# Point mutations in a nanobody against Mucorales arsenate reductase

The target, arsenate reductase from Mucorales (possibly a single domain of it): MPKLTVFHNPTCTKSKRSVACLQENRNDTNYDLDVIEYQVNPPSTETLKILSEYLGLTKKDVSTTPWDYLLRPEAQGKAKSFQEAYEIIQANPVLLERPFVIDWDRKLAVLGRPDISLVEKLVAERIELAKQQ

The starting binder, a nanobody (VHH): EVQLVESGGGLVQPGGSLTLSCAASGSVSSIRDMAWYRQAPGKKRELVAGINASGVAIYMDSVKGRFTISRDNAKNSVYLQMNSLRAEDTAVYYCAAEKLLTYDGDEFYWGQGTLVTVSS

Predicted starting complex, target first:
């Protein structure tokens, strides 16, 4: 069973809409869903490294500051590397941007901002893949 | 409190190029993300590309490699360079901006749209 993980803030409208989309479309044939409230149960540095990779942020020429994509605006511009961004998040998990969704089996991730379009696309692809299996 | 004004739409032949521009005004001090959406006749509005305040861009697969979003924070402006245009790109294109609020909600603002028609 493919596994999806969503890093959720239950007080954030876009995070709630992303979780609702993921929960409403889940069944016994398409994927398992792991909902993590990252402010209570923050991702490890290893998980953040995987997230950066699956988002494509570590590829060449993405941005001069690709790690800022992981960060809430109040923390953007404060890190000079991925490692510093991870340290900012580890020190204060509220500074992780949300909601991120990881698809572990396809080794990709999306952010449910500026709206949930990328989450909807990810779900639609998982529904289609389940029909093929 | 944020006004978005798009420009640059028009009629273009397949394979052509256009640059869309969007200028934000009003209470712009906490705009975080800016984006381009489009809506074709009879279809729902869809995300085309987004760009955060630090310049990291995302693209939907249908436009990746053909469209480039960019941002000028000093002018509070976002741009969409559209190359290799196809008939399927015909739509009203909307600029959008998300303003950071101090509470749990973000405000999302829309322009009036600019029409792009790709036709021979």
């Amino acid at each position: 069973m493919p596994k999806l993980t969503v890093f959720h803030n239950p007080t954030c409208t876009k995070s709630k809409r992303s979780v609702a989309c993921l929960q409403e479309n889940r069944n016994d044939t398409n994927y398992d869903l792991d909902v993590i409230e990252y402010q209570v149960n923050p991702p490890s540095t290893e998980t953040l490294k995987i997230l950066s990779e699956y988002l494509g942020l570590t590829k060449k020429d993405v941005s001069t500051t690709p790690w800022d994509y992981l960060l809430r605006p109040e923390a953007q511009g404060k890190a000079k590397s991925f490692q510093e961004a991870y340290e900012i998040i580890q020190a204060n998990p509220v500074l992780l941007e949300r909601p991120f969704v990881i698809d572990w089996d396809r080794k990709l991730a999306v952010l449910g901002r500026p709206d949930i379009s990328l989450v909807e696309k990810l779900v639609a692809e998982r529904i289609e893949l389940a029909k093929q299996q | 409190e944020v006004q978005l004004v798009e420009s640059g739409g028009g009629l273009v032949q397949p394979g052509g190029s256009l640059t869309l521009s969007c200028a934000a005004s009003g209470s712009v001090s906490s705009i975080r993300d800016m984006a381009w959406y489009r809506q074709a006749p009879g279809k729902k509005r869809e995300l085309v590309a987004g760009i955060n305040a630090s310049g990291v861009a995302i693209y939907m697969d249908s436009v990746k490699g053909r469209f480039t979003i960019s941002r000028d924070n000093a002018k509070n402006s976002v741009y969409l360079q559209m190359n290799s245009l196809r008939a399927e790109d015909t739509a009203v294109y909307y600029c959008a901006a998300e303003k950071l609020l101090t509470y749990d909600g973000d405000e999302f603002y829309w322009g009036q749209g600019t029409l792009v028609t790709v036709s021979s």

The site combines charged side chains with small nonpolar surfaces. In the starting complex, the binder's CDR2 lies against target P66, D68 and Y69, while R32 of CDR1 forms a salt bridge with target E97. CDR3 meets the target's basic K14 and R113 and its prolines P73 and P114. The framework also takes part, contacting the target between P114 and K121.

Residues are numbered sequentially along each chain, without an antibody numbering scheme. No experiment underlies the structures or binding outcomes given here; all are computed predictions. Each mutant is compared with the parent sequence, meaning the best design up to that point.

## S54→P

Predicted binding is reduced. In the parent sequence, S54 of CDR2 rests against target D68, but the proline mutant has no reliable bound model. Proline removes the hydroxyl and backbone NH and restricts the backbone's angles, so it may distort the turn that presents CDR2 to the target.

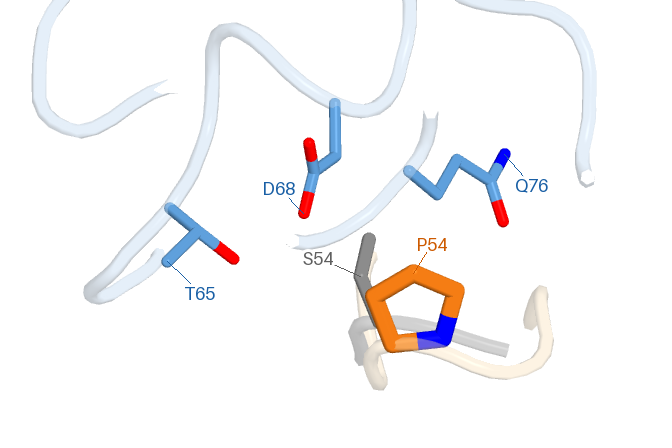
Binder S54→P near target T65, D68 and Q76, with the old side chain in gray, the new one in orange and target residues in blue. The close-ups each come from a single predicted structure, whose polar contacts are dashed; a bond that most other predictions lack is treated as absent in the text.

## L100→E

This CDR3 mutation reduces predicted binding. Binder L100 lies against the ring of target P73, and with glutamate in its place the binding geometry becomes uncertain. The mutation trades a nonpolar side chain for another negative charge in a loop already carrying E98, D104, D106 and E107, which may be unfavorable in this background.

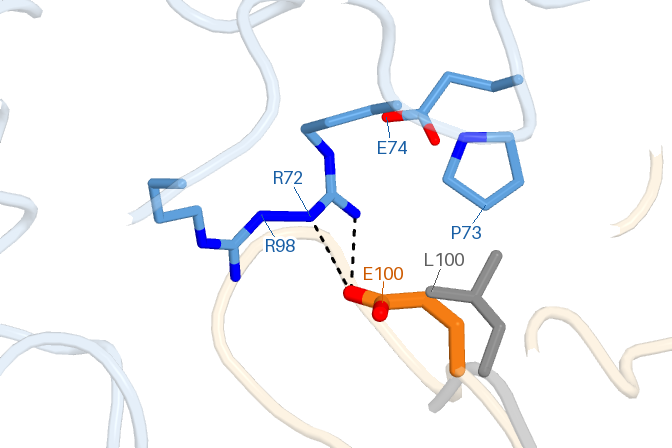
Binder L100→E with target R72, P73, E74 and R98.

## D104→L

Predicted binding is greatly reduced. D104 of CDR3 only grazes target T11, C12 and T13, and the mutant cannot be placed with confidence. Such light contacts do not explain so large a loss, although a small polar side chain plausibly suits this threonine-flanked patch better than leucine.

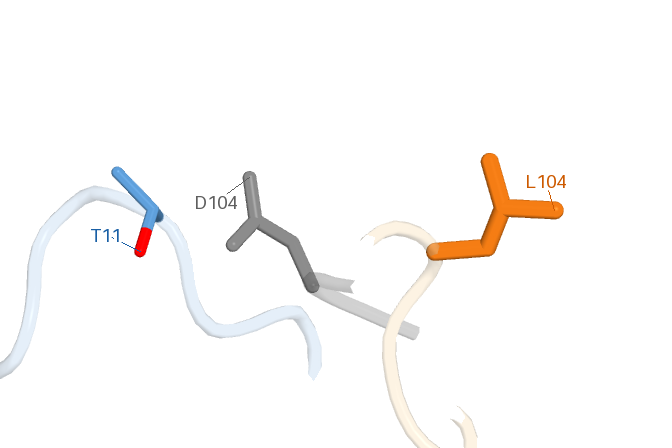
Binder D104→L, overlaid on the parent's pose, beside target T11.

## S54→L

Leucine at this CDR2 position sharply reduces predicted binding. Serine fits against target D68, whereas the mutant yields no dependable complex. Taken with the proline result, this suggests that the position favors a small polar residue next to the target's carboxylate.

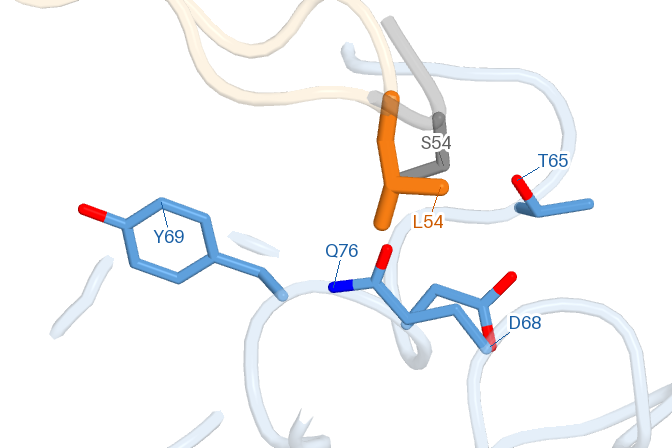
Binder S54→L among target T65, D68, Y69 and Q76.

## E98→Y

The mutant shows a large reduction in predicted binding. E98 of CDR3 forms salt bridges with target K14 and R113, which a bulky, neutral tyrosine cannot reproduce. The mutant's own contacts are unresolved, but lost charge pairing is a likely cause.

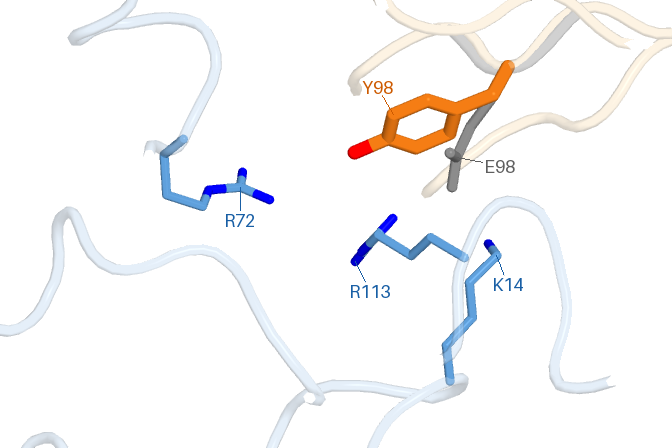
Binder E98→Y, overlaid on the parent's pose, with target K14, R72 and R113.

## A53→V

Predicted binding is much reduced. A53 of CDR2 makes only marginal contact with target Q76, and no trustworthy arrangement emerges for valine. The contacts leave the result unexplained; one possibility is that a branched side chain crowds the turn or changes its shape.

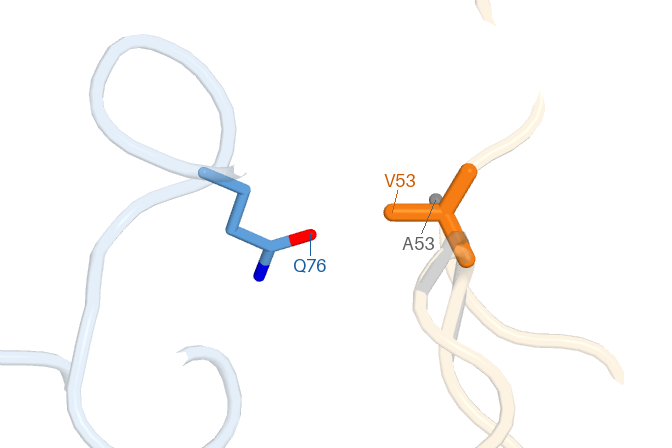
Binder A53→V next to target Q76.

## L100→Q

Predicted binding is essentially unchanged. The packing of binder L100 against target P73 gives way to glancing contacts with target R72, P73 and E74. Elsewhere in CDR3, hydrogen bonds appear from the Y103 backbone to target R72 and from D104 to target N9, perhaps offsetting the lost packing. The mutation is not kept, and the starting design remains the parent sequence.

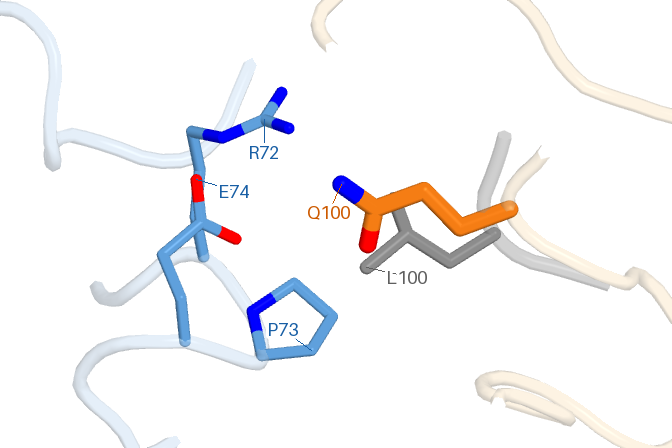
Binder L100→Q beside target R72, P73 and E74.

## D106→S

This mutation improves predicted binding. The salt bridge between D106 of CDR3 and target K14 becomes a hydrogen bond from serine to the same lysine. Binder Y103 also gains a hydrogen bond to target Q39, along with packing and a backbone hydrogen bond to target R72. Removing a charge from this acidic loop may let it settle better, so the benefit could arise largely away from the mutated residue. S106 is carried forward.

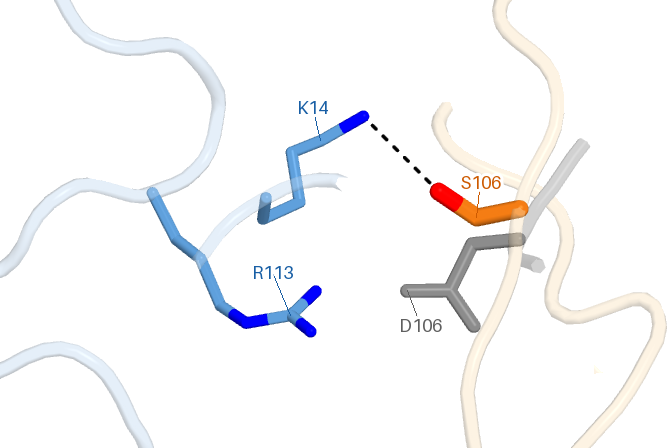
Binder D106→S with target K14 and R113.

## Y103→Q

Against the new parent sequence, predicted binding is greatly reduced. Y103 of CDR3 sits against target R72, V94 and R98 and hydrogen-bonds to target Q39, R98 and the V94 backbone. Its own backbone bonds to both arginines. The mutant has no well-defined bound position; glutamine can form hydrogen bonds, but probably lacks the reach and broad packing face of the phenol ring.

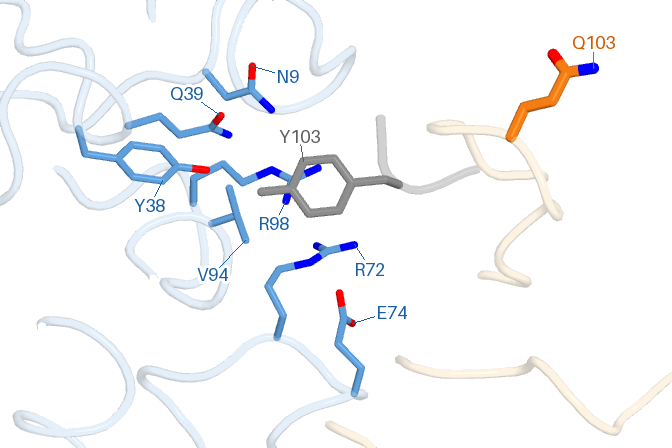
Binder Y103→Q, overlaid on the parent's pose, among target residues including Q39, R72, V94 and R98.

## D33→N

A large reduction in predicted binding follows this CDR1 mutation. Binder D33 contacts target P114, while the asparagine mutant's placement is uncertain. The two side chains are almost the same size, so packing alone does not account for the loss. The negative charge may matter because target R113 is nearby, although no salt bridge is modelled.

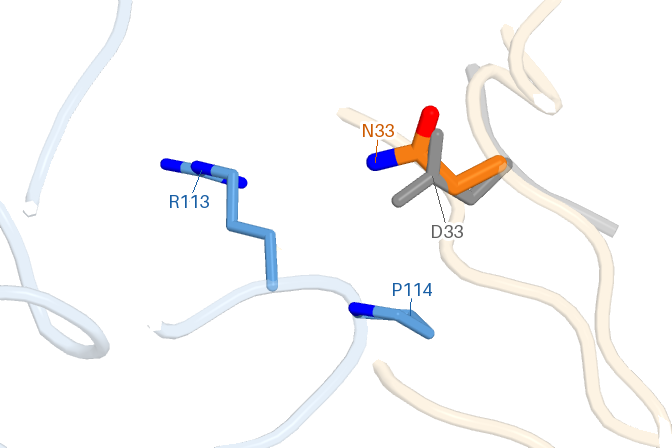
Binder D33→N beside target R113 and P114.

## Y103→P

Proline here strongly reduces predicted binding and leaves no reliable model of the complex. It removes the ring that lies against target R72, V94 and R98, together with the hydroxyl available for hydrogen bonding. It may also bend the CDR3 backbone away from those arginines.

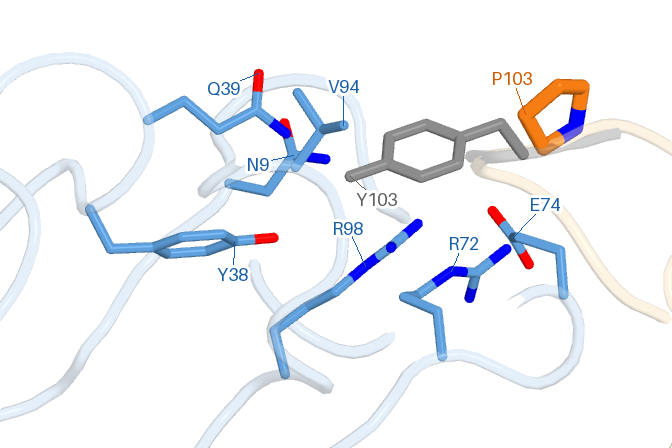
Binder Y103→P with surrounding target residues, including Q39, R72, V94 and R98.

## L100→D

Predicted binding is markedly reduced. The leucine that covers target P73 is gone, and the contacts of aspartate cannot be established. Since glutamine is tolerated in the starting design, loss of leucine alone seems an insufficient reason. A short, charged side chain may give up the packing without reaching a compensating partner.

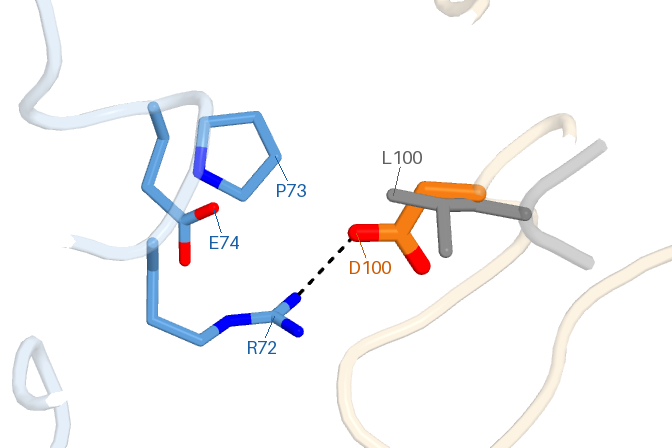
Binder L100→D near target R72, P73 and E74.

## Y103→D

This mutant's predicted binding is far below that of the parent sequence. Aspartate could in principle pair with target R72 or R98, both of which contact the tyrosine, but no convincing complex forms in the model. The glutamine, proline and aspartate results together suggest that this part of the target favors a large aromatic side chain, for which charge is no substitute.

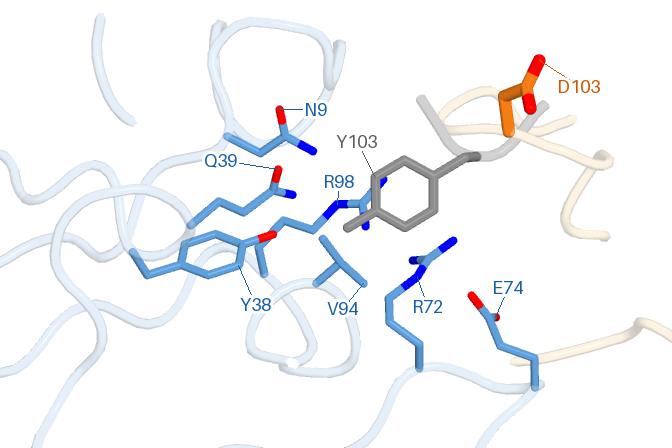
Binder Y103→D amid target residues including Q39, R72, V94 and R98.

## L100→E in the S106 background

Predicted binding is improved. Binder E100 replaces leucine's packing against target P73 with a salt bridge to target R72, despite lying near the like-charged target E74. Binder R32 gains packing against target R113. Some hydrogen bonds are lost: from binder Y103 to target R98, from its backbone to target R72, and from binder S106 to target K14.

The same mutation reduces predicted binding in the starting design, and the two backgrounds differ only at position 106. One reading is that CDR3 accommodates the new negative charge once D106 is gone, and that glutamate's extra methylene lets it reach target R72 where aspartate does not. E100 joins the parent sequence.

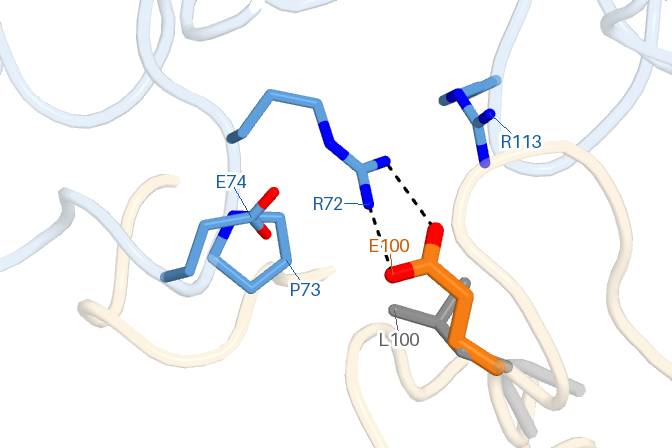
Binder L100→E with target R72, P73, E74 and R113.

## F108→L

Leucine at this CDR3 position improves predicted binding. Binder F108 rests on target P114, whereas L108 contacts both P114 and D115. Binder E98 gains packing against target P114, and binder S54 gains a hydrogen bond to target D68. In the framework, L47 moves from target P114 and S117 to L118, and M60 loses its packing against target S117. These scattered changes suggest that the smaller side chain lets the whole nanobody reseat. L108 is retained.

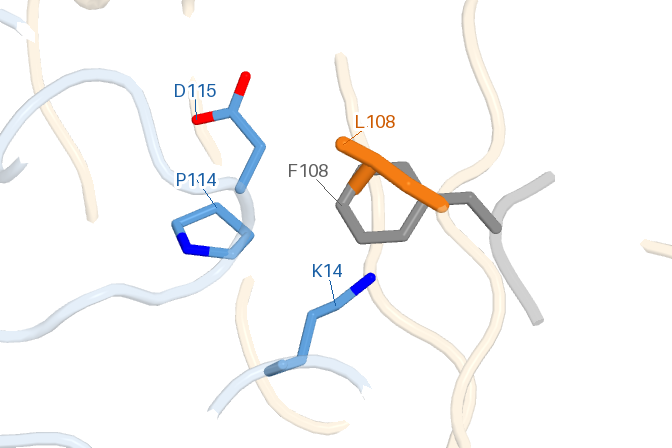
Binder F108→L beside target K14, P114 and D115.

## The design with L100→E, D106→S and F108→L

The best design of the series combines these three mutations, and its predicted binding is greatly improved over the start. Its interface is modelled with confidence.

Its sequence is: EVQLVESGGGLVQPGGSLTLSCAASGSVSSIRDMAWYRQAPGKKRELVAGINASGVAIYMDSVKGRFTISRDNAKNSVYLQMNSLRAEDTAVYYCAAEKELTYDGSELYWGQGTLVTVSS

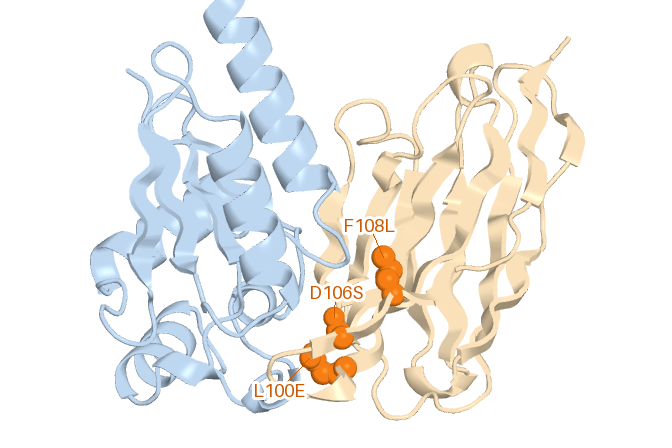
The whole final complex, with the target in pale blue, the binder in pale orange and binder side chains E100, S106 and L108 as orange spheres.

## What the target favors

The predictions favor a CDR3 that places acidic side chains at the target's arginines: binder E98 at R113, E100 at R72 and D104 at R98. In the final model, D104 also hydrogen-bonds to target N9, T11 and T13. Tyrosine is preferred at binder position 103, where it packs against target R72, V94 and R98 and bonds to target Q39. Extra negative charge is not uniformly helpful: serine is preferred to aspartate at binder position 106, and glutamate at 100 helps only in the serine background.

Around this loop, the models favor leucine over phenylalanine at binder position 108, against target P114 and D115, along with aspartate at 33, alanine at 53 and serine at 54. Binder V56 and I58 cover target Y69, binder L47 meets target L118, and binder R32 and Y37 pair with target E97 and D115, respectively. These supporting contacts are untested by mutation.

The predictions argue against bulkier or more rigid residues at binder positions 53 and 54, removal of the acids at 33, 98 or 104, and loss of the tyrosine at 103. At position 100, they disfavor the short aspartate, and also glutamate while D106 remains.